Side-chain replacements in a nanobody modelled against acyl carrier protein

The target is acyl carrier protein from Pseudomonadota.

Target sequence: MSEQQVFEHISTIVTRILSDKGQSPATLTPSTELLGGGVGIDSLDLAMLVRELEEVMGFDPFENGFIEFRTAGELAKLYVR

Starting nanobody, numbered sequentially along the chain: EVQLVESGGGLVQAGGSLRLSCAASGRSISNDIVGWFRQAPGKERTFVARISSSGGEIYYADSVKGRFTISRDNAKNTVYLQMNSLKPEDTAIYYCAAIHEKGFNPGNLYWGQGTQVTVSS

Computed backbone of the complex, before any changes:
Amino acid sequence: MSEQQVFEHISTIVTRILSDKGQSPATLTPSTELLGGGVGIDSLDLAMLVRELEEVMGFDPFENGFIEFRTAGELAKLYVR
Amino acid sequence: EVQLVESGGGLVQAGGSLRLSCAASGRSISNDIVGWFRQAPGKERTFVARISSSGGEIYYADSVKGRFTISRDNAKNTVYLQMNSLKPEDTAIYYCAAIHEKGFNPGNLYWGQGTQVTVSS
């Protein structure tokens, strides 16, 4: 799966998370910071996003330890094999 | 490591009330975001409510706004969900989840075992 395809999954999941909280959708770019970037998600939301990406992608890039990321693009890169 | 135990579930008639507790042990959750989620039979786990570590930021799913109230008592290491005006659609297993508010690490997400809420018509 390409980096762009992973990013599109991230955007879709974030949109659903915000909708479930009764909040307006956010437009993400690869440079958008996921926490503190005005997106409106918190650490619990981000943990749920990561859990869902593992289910979609079929593997956990964090299984051997946490890899730091800040932006949607950085997160997407972790799932490119 | 933290252990979360939900309690307060049960069988209640429509229009009734229940108060769920999420008691934490093993460490303090005073610096955690805590959320309530629910899962109806055959459905995905969905968001219900969440509360920031300070208690200053609270969010609810649209389906429960005005009926449910989340609160926390850091001295008791416990988070509550007051559920009023219950509907059969609220029938589900209710789970609490906790994660450090600062210094994001998905390995620090913890879930409780769940407590069953059944609302009869």

All structures and changes in binding described here come from a computational model that evaluates predicted interfaces, and none is measured.

The first variant changes Leu109, a residue of the binder's CDR3 loop that rests on target Ala47, to Phe. This replacement is predicted to leave affinity about the same, and the starting design remains the running best. The ring reaches target Leu44 and Met48 as well as Ala47, so there appears to be room for it but little reward.

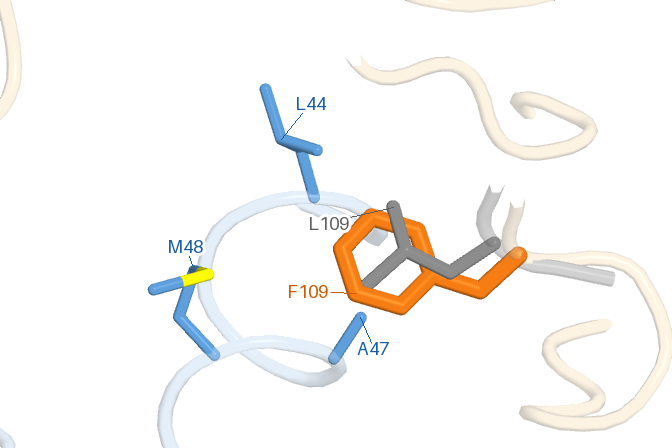
Leu109 to Phe is shown beside target Leu44, Ala47 and Met48, with the old side chain gray, the new one orange and target residues blue. Dashes in these pictures mark polar contacts in a single prediction; some don't hold up in repeat predictions, and the text doesn't count them.

The next variant changes both Asn105 and Pro106 in CDR3 to Gly. The asparagine lies against target Phe66, and the proline against Val50, Phe62 and Phe66. The pair pushes predicted binding sharply downward and is discarded. No reliable bound arrangement emerges. Two glycines would remove packing surface and loosen the loop, although their separate effects are unknown.

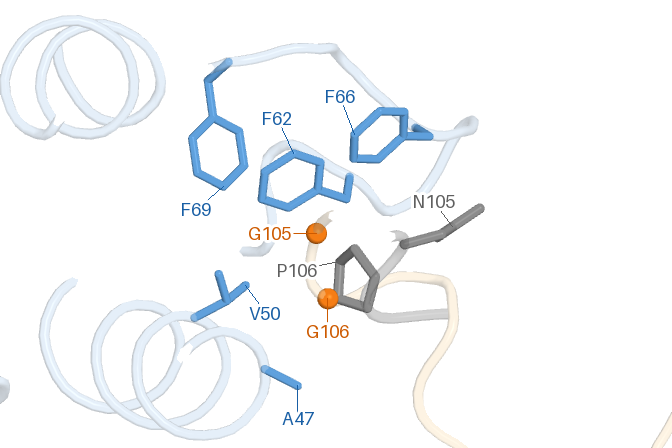
Asn105 to Gly and Pro106 to Gly are shown near target Val50, Phe62 and Phe66.

Binder Leu109, the contact with target Ala47, is then changed to Thr. This binder is a weaker predicted hit than the running best and is dropped. Its placement on the target is uncertain. Since Phe is tolerated, the position probably needs more hydrophobic reach than the short, polar threonine offers.

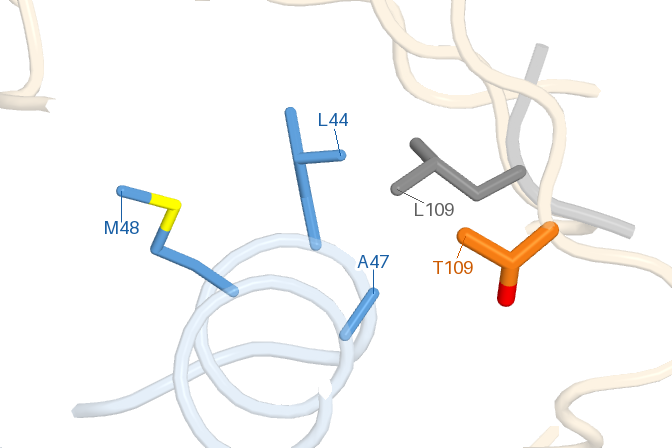
Leu109 to Thr is shown near target Leu44, Ala47 and Met48.

Phe104 to Gln is combined with Pro106 to Asn. In the running best, the CDR3 phenylalanine sits among target Leu35, Ser43, Leu46, Ala47, Phe66 and Phe69, while the proline covers Val50, Phe62 and Phe66. Incorporating both replacements is expected to reduce affinity greatly, and neither is kept. The model cannot settle on a complex, plausibly because polar amides are poor partners for this largely nonpolar surface.

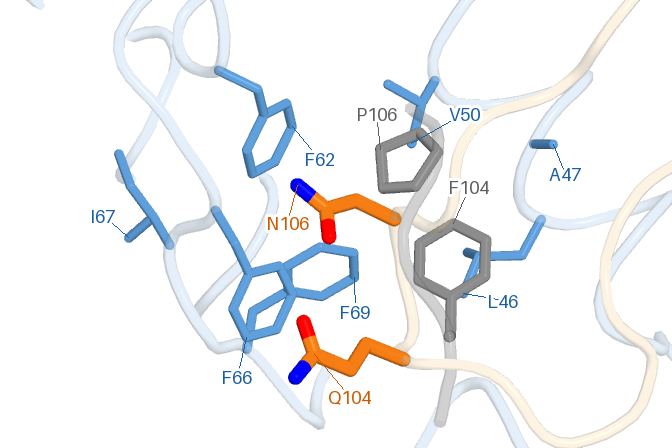
Phe104 to Gln and Pro106 to Asn are shown near target Leu46, Val50, Phe62, Phe66 and Phe69.

Another CDR3 variant pairs Phe104 to Ile with Gly107 to Asn. The phenylalanine occupies the hydrophobic patch around target Leu46 and Phe66, whereas the glycine has no consistent partner. Together the replacements move predicted binding upward, and both enter the running best. Ile104 retains target Leu35, Leu46 and Phe66, Asn107 hydrogen bonds to the backbone of target Phe62, and binder Gly103 gains a backbone hydrogen bond with target Ser43. The added polar bonds may outweigh the reduced packing, but this variant alone cannot apportion the gain.

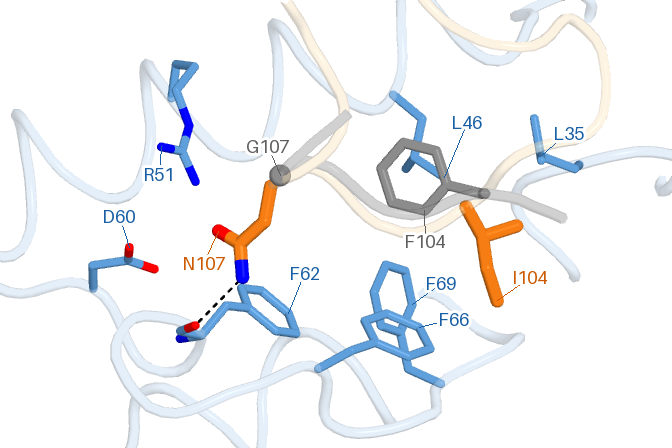
Phe104 to Ile and Gly107 to Asn are shown with target Leu35, Leu46, Phe62 and Phe66.

Gly103 of CDR3, now bonded through its backbone to target Ser43, is changed to Leu. The result is a weaker predicted binder than the running best, so glycine stays. Leu103 only grazes Ser43, which bonds instead to binder His100. A side chain here may disturb a loop shape that glycine adopts easily.

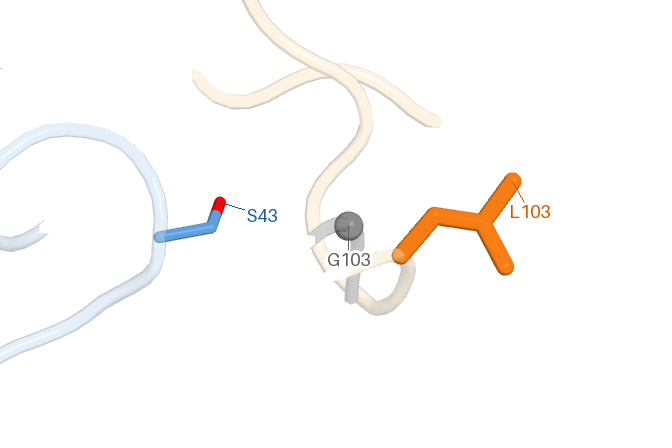
Gly103 to Leu is shown beside target Ser43.

Ile33 in CDR1 and Ile104 in CDR3 are both changed to Ser. The former contacts target Asp42 and Leu44, and the latter Leu35, Leu46 and Phe66. Introducing the two serines is predicted to cut affinity severely, and they are rejected. Each makes only marginal contact with its surroundings on the target, suggesting that lost hydrophobic bulk at one or both sites is responsible.

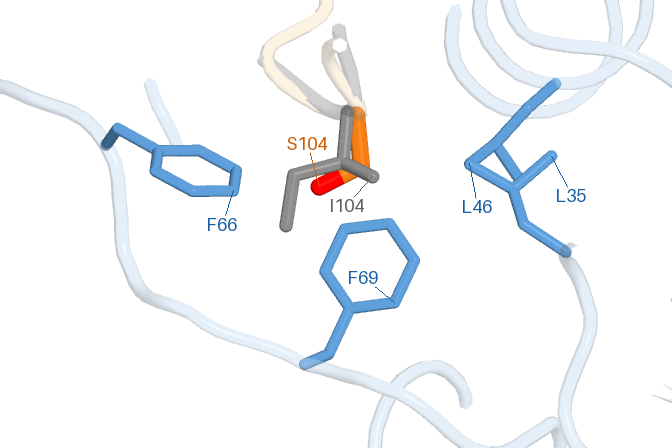
Ile104 to Ser is shown with target Leu35, Leu46, Phe66 and Phe69.

His100 to Thr is tested with Asn105 to Gln, both in CDR3. The histidine brushes target Ser43, and the asparagine rests on Phe66. In the model, the pair drives binding far downward, leaving the running best unchanged. No dependable complex is obtained, and the modest original contacts do not explain so large a loss.

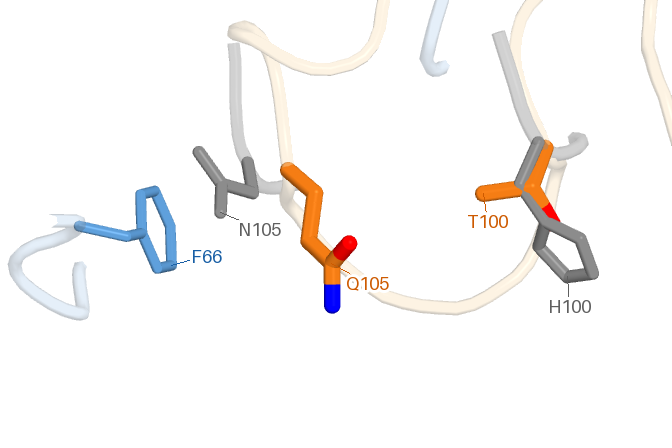
His100 to Thr and Asn105 to Gln are shown with target Phe66.

Binder Asn107, which hydrogen bonds to the backbone of target Phe62, is changed to Val. This variant is a weaker predicted hit and is set aside. Valine touches Phe62, but its side chain cannot form a hydrogen bond, which probably lets the loop shift. Binder Ile104 loses target Leu46, and binder Pro106 trades Phe62 for Ala47 and Phe69. Framework Glu44 of the binder also approaches the like-charged target Glu55.

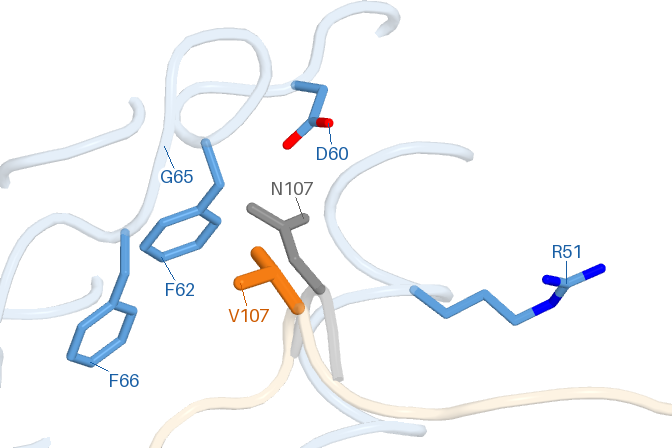
Asn107 to Val is shown near target Asp60, Phe62 and Phe66.

Binder Gly103, with its backbone bond to target Ser43, is next changed to Arg. Incorporating arginine is expected to lower affinity substantially, and it is not retained. As with leucine, the new residue scarcely meets Ser43, and the bond passes to binder His100. The similar response to two unlike side chains suggests a need for glycine's small size or flexibility.

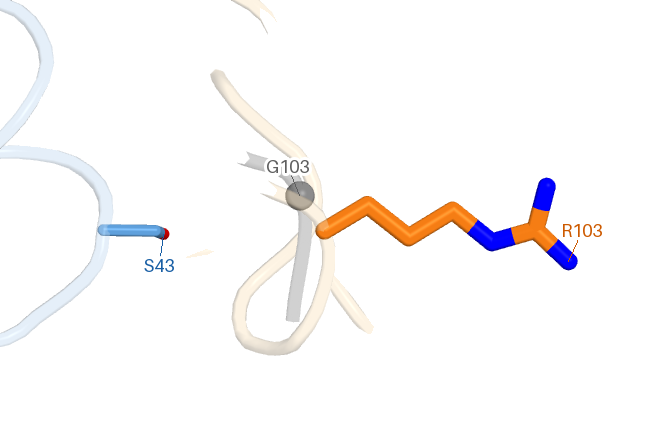
Gly103 to Arg is shown beside target Ser43.

Ile99 in CDR3, which lies against target Ser43 and Leu44, is changed to Leu. The replacement sends predicted binding steeply downward and is abandoned. The model gives no trustworthy placement from which to read contacts. Because the residues are isomers, isoleucine's branching close to the backbone may matter more than hydrophobicity alone.

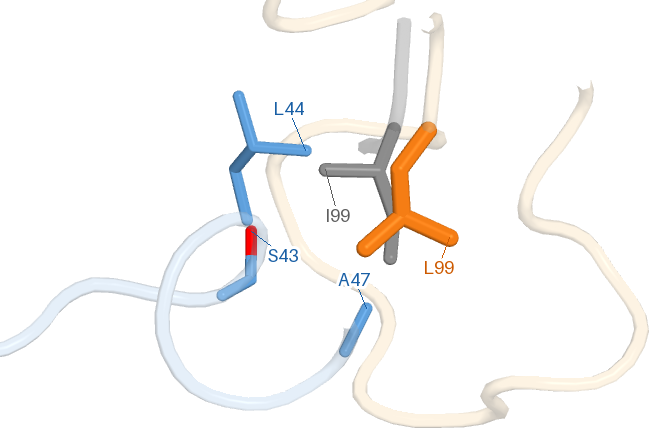
Ile99 to Leu is shown near target Ser43, Leu44 and Ala47.

Binder Pro106, seated on target Val50, Phe62 and Phe66, is changed to Arg. This binder is a far weaker predicted hit than the running best, so proline remains. The bound arrangement is again unresolved. A long, charged side chain probably suits this nonpolar surface poorly, and proline's restraint on the backbone is also lost.

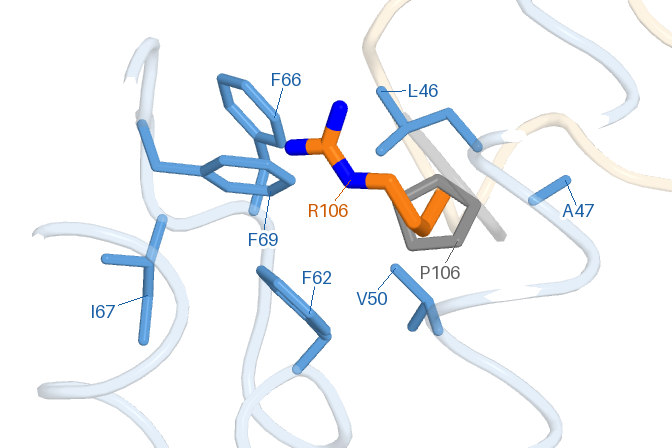
Pro106 to Arg is shown near target Val50, Phe62 and Phe66.

Binder Ile104, in contact with target Leu35, Leu46 and Phe66, is changed back to Phe. Incorporating the ring is predicted to boost affinity, and this variant becomes the running best. Phe104 additionally reaches target Ser43, Ala47 and Phe69, apparently filling the patch more completely. Framework Phe47 of the binder gains contact with target Asp20, while the bond from binder Gly103 to target Ser43 proves dispensable. The design now differs from the start only by Gly107 to Asn, which indicates that the asparagine accounts for the earlier gain.

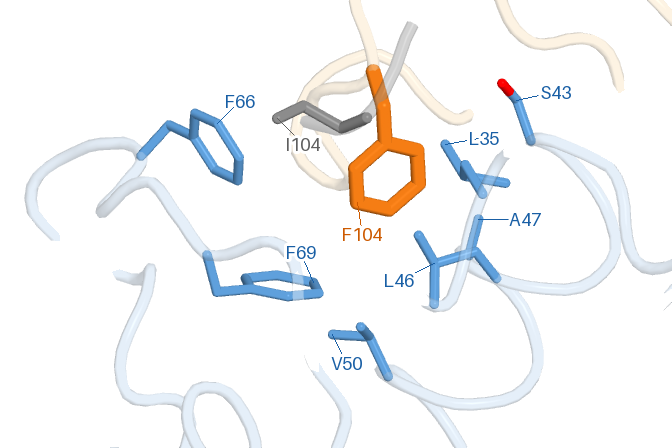
Ile104 to Phe is shown among target Leu35, Leu46, Ala47, Phe66 and Phe69.

Binder Pro106 is then changed to Leu. At this stage the proline contacts target Val50, Phe62 and Phe66 and makes a backbone hydrogen bond with Arg51. Leucine pushes computed binding strongly downward and is not adopted. It keeps the nonpolar contacts and adds target Ala47, but both the Arg51 bond and the bond from binder Asn107 to target Phe62 disappear. Binder Arg45 also comes near the like-charged target Arg51. Every variant lacking this proline fares poorly, suggesting that it shapes the loop as well as packing.

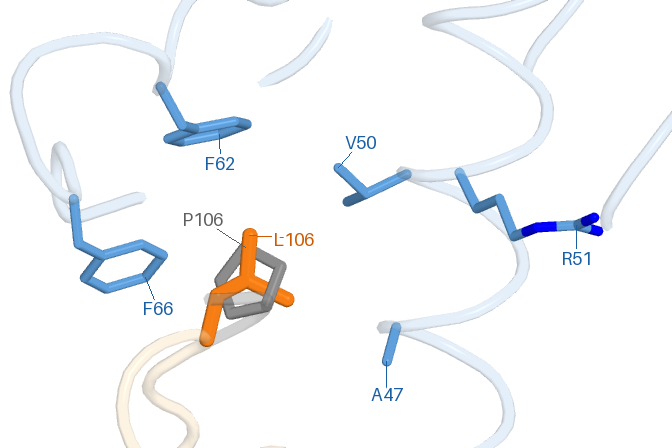
Pro106 to Leu is shown with target Ala47, Val50, Arg51, Phe62 and Phe66.

Lys102 to Glu is combined with Asn107 to Gly in CDR3. The lysine has no persistent target contact, while the asparagine bonds to the backbone of target Phe62. The variant is a much weaker predicted binder than the running best and is discarded. Neither new residue holds a steady contact. The missing hydrogen bond probably contributes, although the charge reversal could also matter near an acidic target.

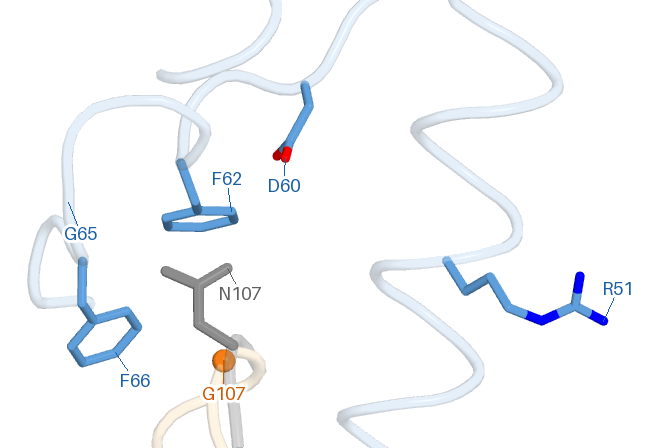
Asn107 to Gly is shown near target Arg51, Asp60 and Phe62.

Arg50 in CDR2 is changed to Gln. The arginine forms salt bridges with target Asp42 and Asp45 and touches Leu44, but also lies near the positively charged Lys21. Incorporating glutamine is expected to raise affinity, and the replacement joins the running best. Gln50 hydrogen bonds to Asp42 and keeps Leu44, while binder Tyr59 gains contact with target Gln23. Relief of the repulsion from Lys21 may more than repay the lost salt bridges.

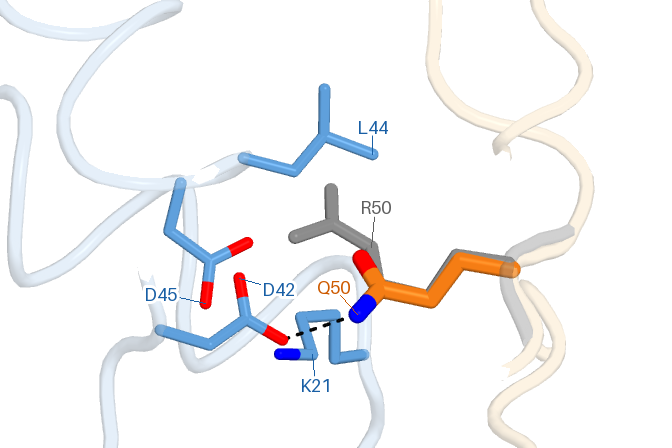
Arg50 to Gln is shown with target Lys21, Asp42, Leu44 and Asp45.

Ala97 to Phe is paired with Ile99 to Gln at the base of CDR3. The alanine just reaches target Leu44, and the isoleucine contacts Ser43 and Leu44. The pair moves predicted binding far downward and is not kept. Phe97 meets Leu44, Gln99 retains both neighbours, and binder His100 gains a backbone bond with Ser43. However, binder Phe37 and Gln50 lose Leu44, and Asn107 loses its bond to target Phe62. Crowding by the ring or loss of isoleucine's shape could each displace the interface.

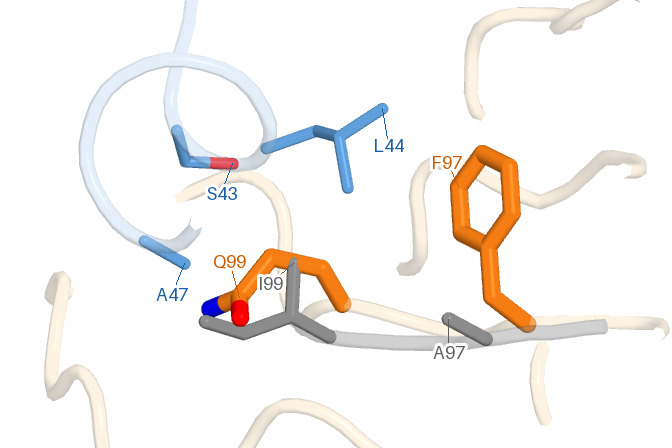
Ala97 to Phe and Ile99 to Gln are shown near target Ser43, Leu44 and Ala47.

The best design overall carries Arg50 to Gln and Gly107 to Asn. It is predicted to bind far better than the start, with a confidently modelled interface.

Final nanobody sequence: EVQLVESGGGLVQAGGSLRLSCAASGRSISNDIVGWFRQAPGKERTFVAQISSSGGEIYYADSVKGRFTISRDNAKNTVYLQMNSLKPEDTAIYYCAAIHEKGFNPNNLYWGQGTQVTVSS

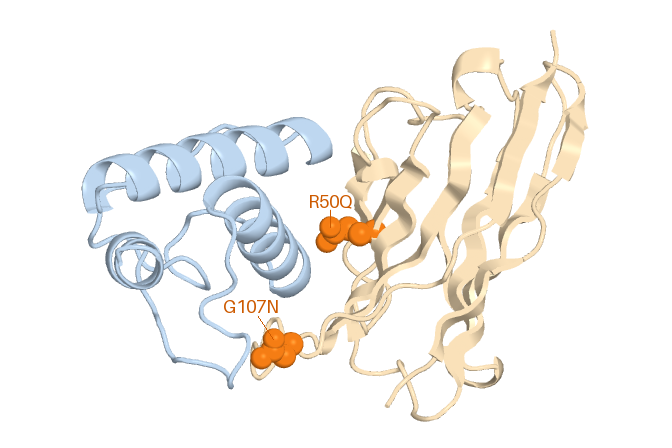
The final complex is shown with the target pale blue, the binder pale orange and the side chains that differ from the start as orange spheres.

For this target, the predictions favor a hydrophobic CDR3 with a well-defined shape. Binder position 104 prefers an aromatic ring among target Leu35, Leu46, Phe66 and Phe69, and position 106 prefers proline against Val50, Phe62 and Phe66. Isoleucine is favored at 99, glycine at 103, and leucine or phenylalanine at 109. Binder Ile33, Phe37 and Trp111 complete the modelled packing around target Leu44 and Met48, while binder Phe47 and Tyr59 flank target Lys21, although none of these is tested alone.

At the polar sites the predictions favor neutral amides, with Asn107 bonding to the backbone of target Phe62 and Gln50 to target Asp42. They argue against positive charge near target Lys21, short or polar side chains at the hydrophobic contacts, bulk at binder position 103, and replacements that add contacts at the expense of the loop's fit.